The target is Constituent protein, possibly a single domain of it: MSKKYNEDTLVIADTQVRSEVNIDHLGNLGEWIARNRPKRIVHIGDHWDMPSLSSYDRGTAKIEGRRVLADIQAGNDAMRVLLDPLRRLQQHQAGCKKRIYRPEMHFFIGNHEERIKRYENSNPALQGFIGYDHFDLSDWIVHDFLDVGVIEGVAFAHYFYNPNSGRPYGGSAEHRLNKIKRSFVQGHEQGFKYHIEAVGKKRIHGLVVGSFYTHDESYKGPQGNDHWRGVALLRNHKDGEYDLKLMSVEEFL

The starting binder is an 87-residue minibinder: SERLNMTPDQFRNLLKAHILFERYFQGGDEESLRELRELLKENVKDPKDRRVAKLLVKKLYETVKNSDSKTPRKQILLEIFKELLSM

All structures and binding changes described here are computed predictions, not experimental observations.

Next to the starting binder, the L4H variant is predicted to bind the target better. In the binder's N-terminal loop, L4 rests against target F129. H4 keeps that contact, adds target G128 and forms a backbone-to-backbone hydrogen bond with it. Binder R3 also gains a salt bridge to target D133, although binder H18 loses its hydrogen bond to target N123. Histidine may help by seating the loop more favorably. This design becomes the running best.

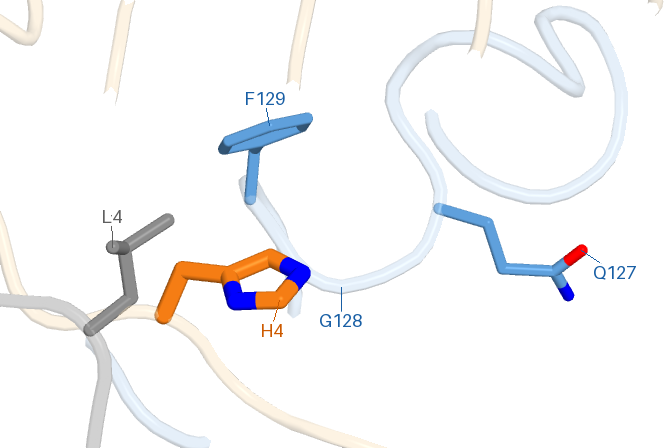
L4H beside target Q127, G128 and F129, with the old side chain gray, the new one orange and target residues blue. Each close-up shows one of several predicted models, with close polar atoms joined by dashes; the discussion ignores those that don't recur across predictions.

The next design pairs R12L with H18D, and it appears in the model to impair binding severely. In binder helix 1, R12 lies against target R66, and H18 against target N123 and L126. The variant cannot be placed reliably, so its contacts are unknown. A carboxylate beside a leucine could be costly, but the two effects are not separated here. Neither mutation is kept.

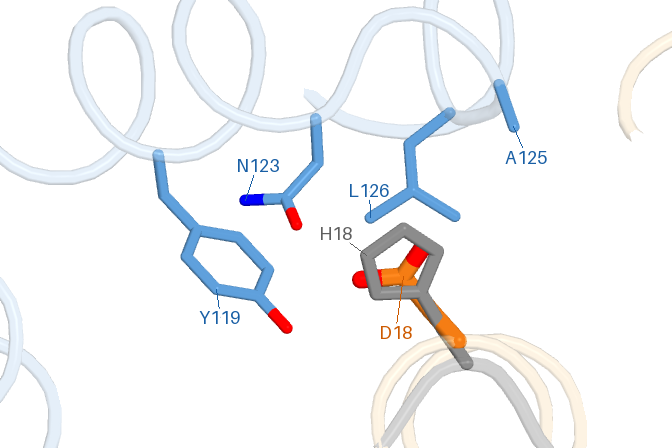
H18D with target Y119, N123, A125 and L126.

Once R3H, M6V and K59Y are made, the predicted interaction is badly undermined. In the running best, binder R3 forms salt bridges with target E120 and D133, and binder M6 touches target F129. K59, in binder helix 3, contacts target A125 and F129 and hydrogen-bonds to the Q127 backbone. No dependable complex emerges for the variant, perhaps because it gives up two long, positively charged side chains. The running best stands.

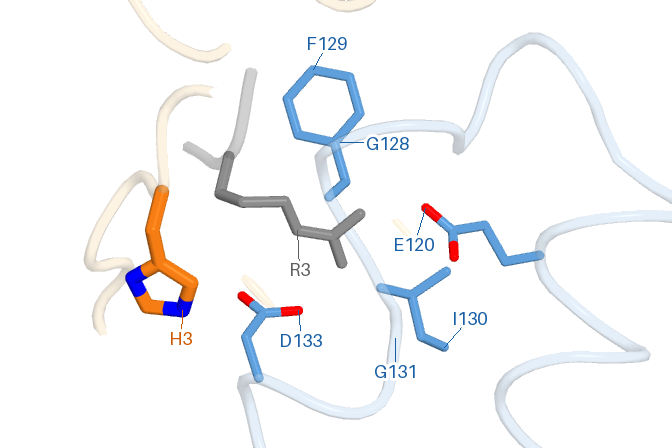
R3H overlaid on the earlier pose, near target E120, G128, I130 and D133.

Together, F11L, R12G and L55Y push predicted binding sharply downward. Binder F11 sits among target V68, L69, I130 and H134, binder R12 meets target R66, and L55 in binder helix 3 meets target F129. The new arrangement is uncertain. Leucine may underfill the hydrophobic site, glycine may loosen helix 1, and tyrosine may crowd its neighbors. All three are dropped.

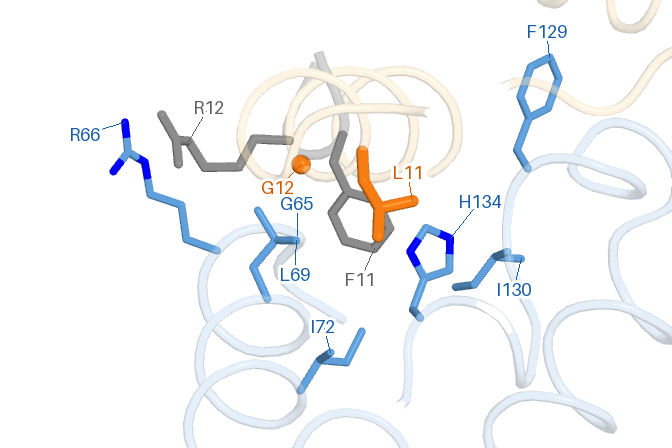
F11L and R12G with target R66, L69, I72, I130 and H134.

Compared with the running best, the design carrying R3N and E22H is expected to bind far worse. Asparagine cannot reproduce the salt bridges of binder R3, whereas E22 in binder helix 1 only grazes target N123. The lost arginine is therefore the likelier cause, though there is no trustworthy structure to check. The pair is discarded.

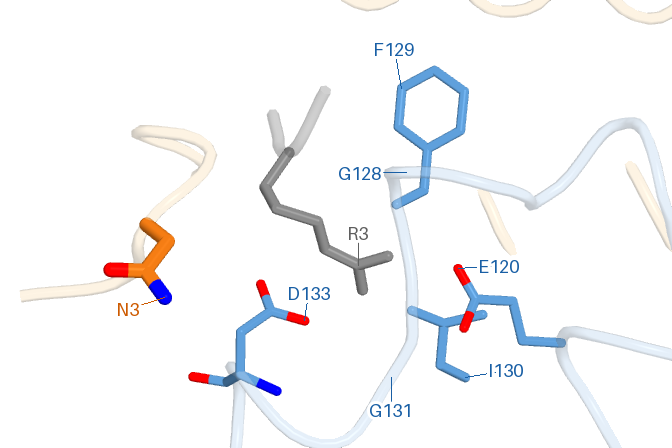
R3N superimposed on the earlier pose, near target E120, G128, I130 and D133.

What is modeled next is K59Y alone, and it appears to impair binding greatly. Lysine can lay its flexible chain along target A125 and F129 while donating a hydrogen bond to the Q127 backbone. Tyrosine yields no settled binding mode, possibly because its rigid ring cannot follow that path. This mutation could by itself account for the earlier triple mutant's decline, and K59 stays.

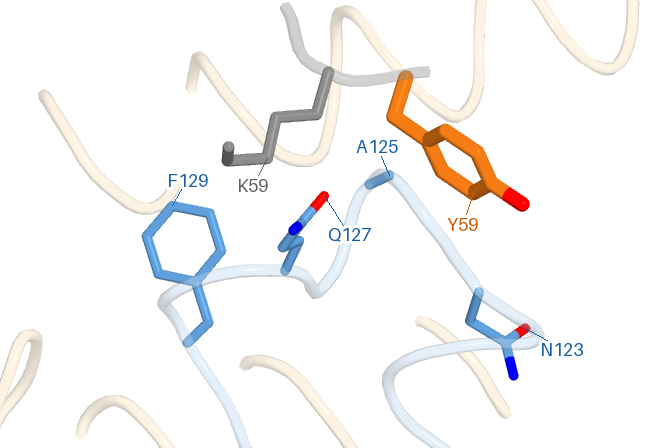
K59Y with target N123, A125, Q127 and F129.

With R3Y in place, the computed interaction is greatly weakened. Besides pairing with target E120 and D133, binder R3 touches target G128 and hydrogen-bonds to the I130 backbone. The contacts of tyrosine are unresolved, but every replacement tried here removes a full positive charge, suggesting that this acidic patch favors one. R3 is retained.

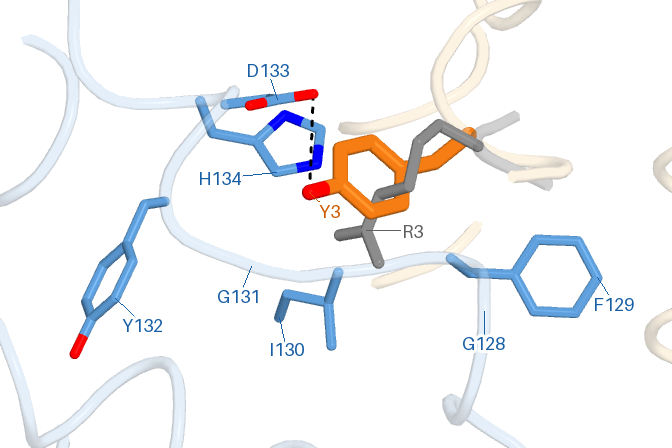
R3Y with target G128, F129, I130, Y132 and D133.

L14D drives predicted binding steeply downward. From binder helix 1, L14 covers target L126 and F129, both hydrophobic. The variant has no reliable placement, plausibly because burying aspartate there would strip water from a charge without supplying a partner. The running best is unchanged.

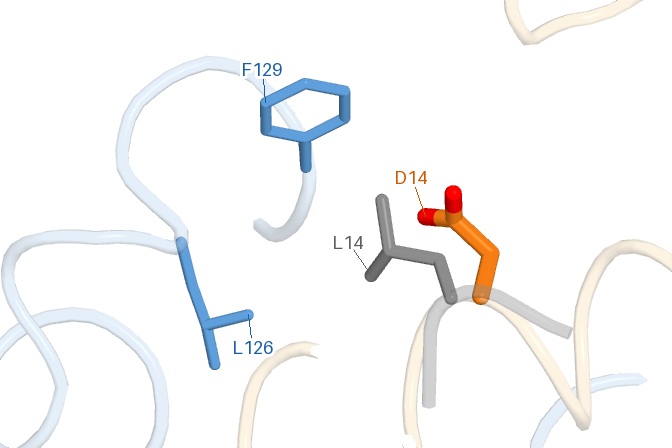
L14D with target L126 and F129.

Next to the running best, the L14E variant is predicted to bind far worse. Glutamate reaches one methylene farther than aspartate, yet no credible complex replaces the one in which leucine meets target L126 and F129. Extra length apparently cannot offset a charge on this nonpolar surface, and the mutation is set aside.

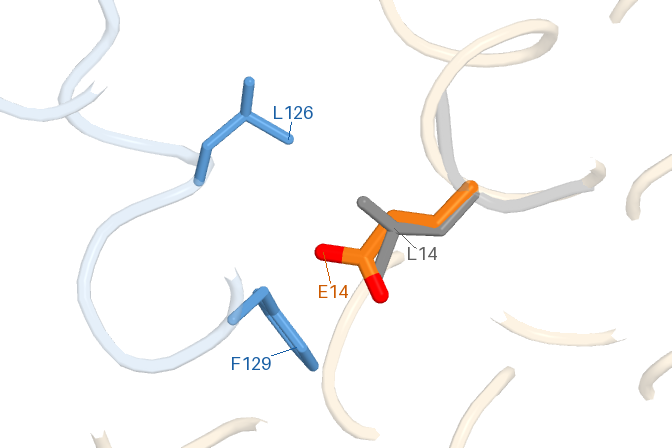
L14E overlaid on the earlier pose, beside target L126 and F129.

The mutation modeled in this case is F11W, and it appears to enhance binding. Binder W11 keeps the phenylalanine's contacts with target V68, L69, I130 and H134 and extends to G65 and I72, so the larger ring probably fills the site more fully. The binder's loop also shifts. R3 loses its salt bridge to target E120 and moves its hydrogen bond from the target's I130 backbone to that of G128, while H4 loses its backbone bond and touches target D133. F11W joins L4H in the running best.

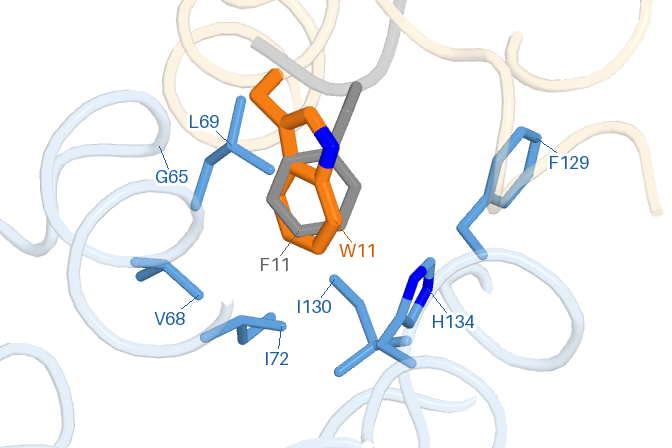
F11W with target G65, V68, L69, I72, I130 and H134.

Once R23K, L60V and T63K are introduced, the predicted interaction is severely undermined. Beforehand, R23 in binder helix 1 has no consistent partner, while in helix 3, L60 contacts target A125 and T63 only brushes it. These sparse contacts do not explain so large a loss, and the variant's position is uncertain. None of the three is kept.

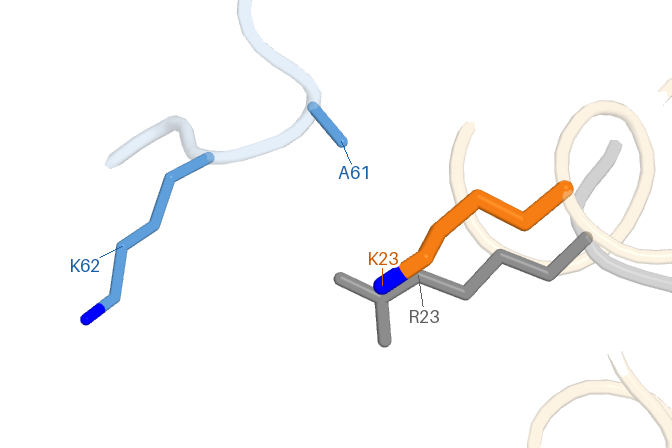
R23K with target A61 and K62.

In combination, D9E and L14W send computed binding far downward. D9 in binder helix 1 scarcely reaches target R66, whereas binder L14 faces the hydrophobic surface around target F129. Crowding by tryptophan seems the likelier problem, but it is not tested alone and the variant does not settle into a clear complex. The running best still carries only L4H and F11W.

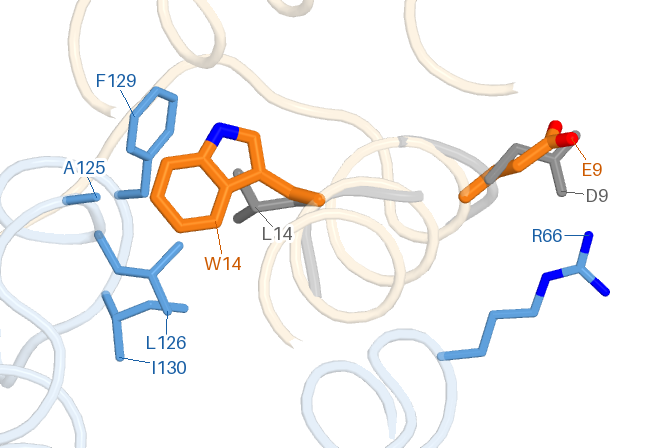
L14W and D9E superimposed on the earlier pose, near target R66, L126 and F129.

Relative to the running best, the design with W11F, K16I and L56F is predicted to bind far better. Restored binder F11 touches target I72, I130 and H134, a smaller footprint than tryptophan's. In binder helix 1, K16 has no stable contact, but I16 rests on target A61 and K62. In helix 3, L56 reaches only target F129, whereas F56 also covers A125 and L126. Binder R3 and H4 recover the polar bonds lost with F11W. The added nonpolar contact plausibly outweighs the smaller ring, although no single mutation can be credited. All three are carried forward.

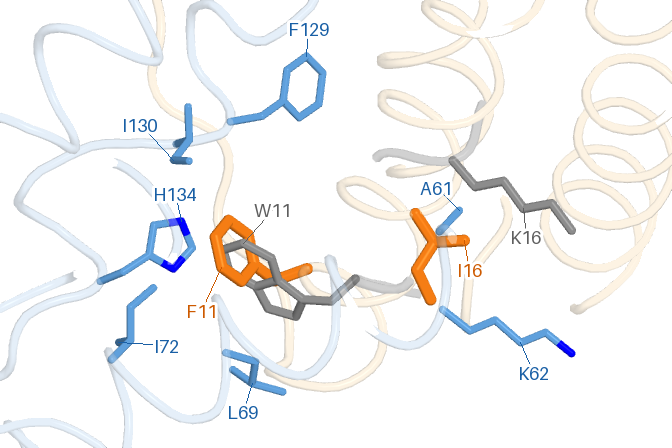
W11F and K16I with target A61, K62, I72, I130 and H134.

Modeled on its own, L20P appears to impair binding. Binder L20 lies against target A61, which P20 hardly reaches, and binder F56 and L60 lose contact with target A125 even as T63 gains it. Proline lacks the amide hydrogen that a helix uses for bonding, so it may distort helix 1 and shift the wider interface. L20 stays.

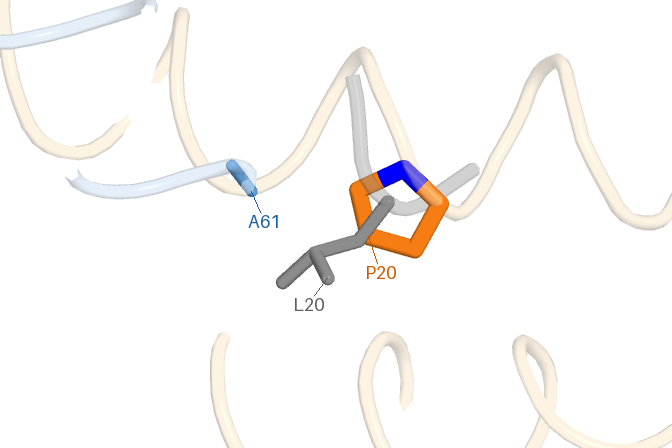
L20P with target A61.

Once R12L and L14V are made, the predicted interaction is strengthened. Binder L12 keeps the arginine's contacts with target R66 and L69 and adds G65, while binder V14 touches target F129 as leucine does. Elsewhere, binder F11 gains target L69, binder T63 replaces L60 against target A125, and binder M6 loses target H134. Removing a positive charge beside target R66 may help, though the mutations are not separated. The result also points to H18D as the likelier liability in the earlier pairing with R12L. Both mutations are kept.

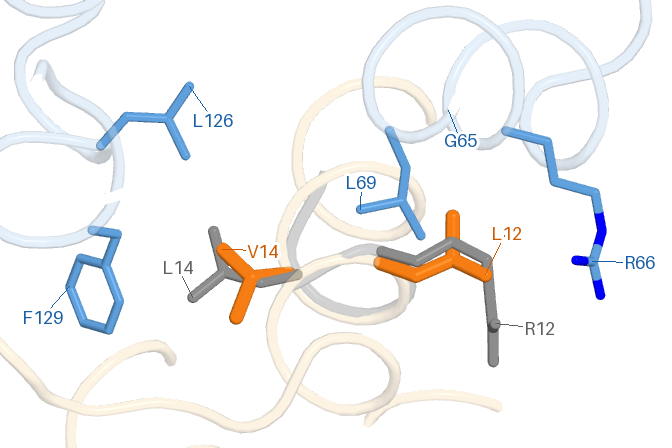
R12L and L14V with target G65, R66, L69, L126 and F129.

The best design overall carries L4H, R12L, L14V, K16I and L56F and is predicted to bind far better than the start, with a confidently modeled interface: SERHNMTPDQFLNVLIAHILFERYFQGGDEESLRELRELLKENVKDPKDRRVAKLFVKKLYETVKNSDSKTPRKQILLEIFKELLSM

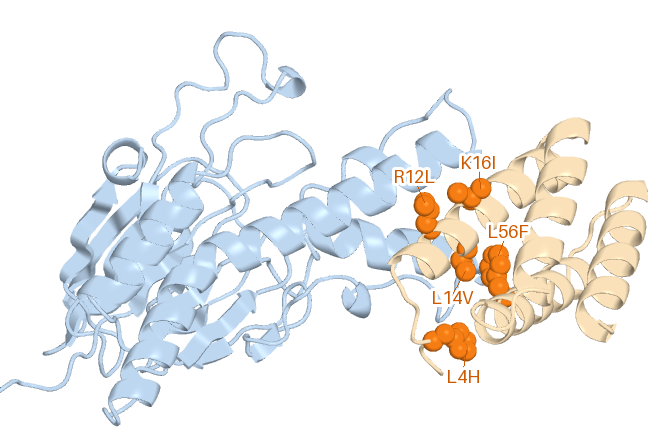
The whole final complex, with the target pale blue, the binder pale orange and side chains that differ from the start as orange spheres.

The predictions favor a largely hydrophobic binder face with polar anchors. In the binder's loop, they favor arginine at position 3 for target E120 and D133, and histidine at 4 against target G128 and F129. Helix 1 does best with an aromatic ring at 11, facing target L69, I72, I130 and H134, and aliphatic side chains at 12, 16 and 20 along the target helix from A61 to L69. Around target A125, L126 and F129, the preferred binder has a modest nonpolar residue at 14, histidine at 18, phenylalanine at 56 and lysine at 59. Several of these preferences rest on combined mutations. The clearest things to avoid, each modeled alone, are an acidic residue at binder position 14, tyrosine at 3 or 59, and proline at 20.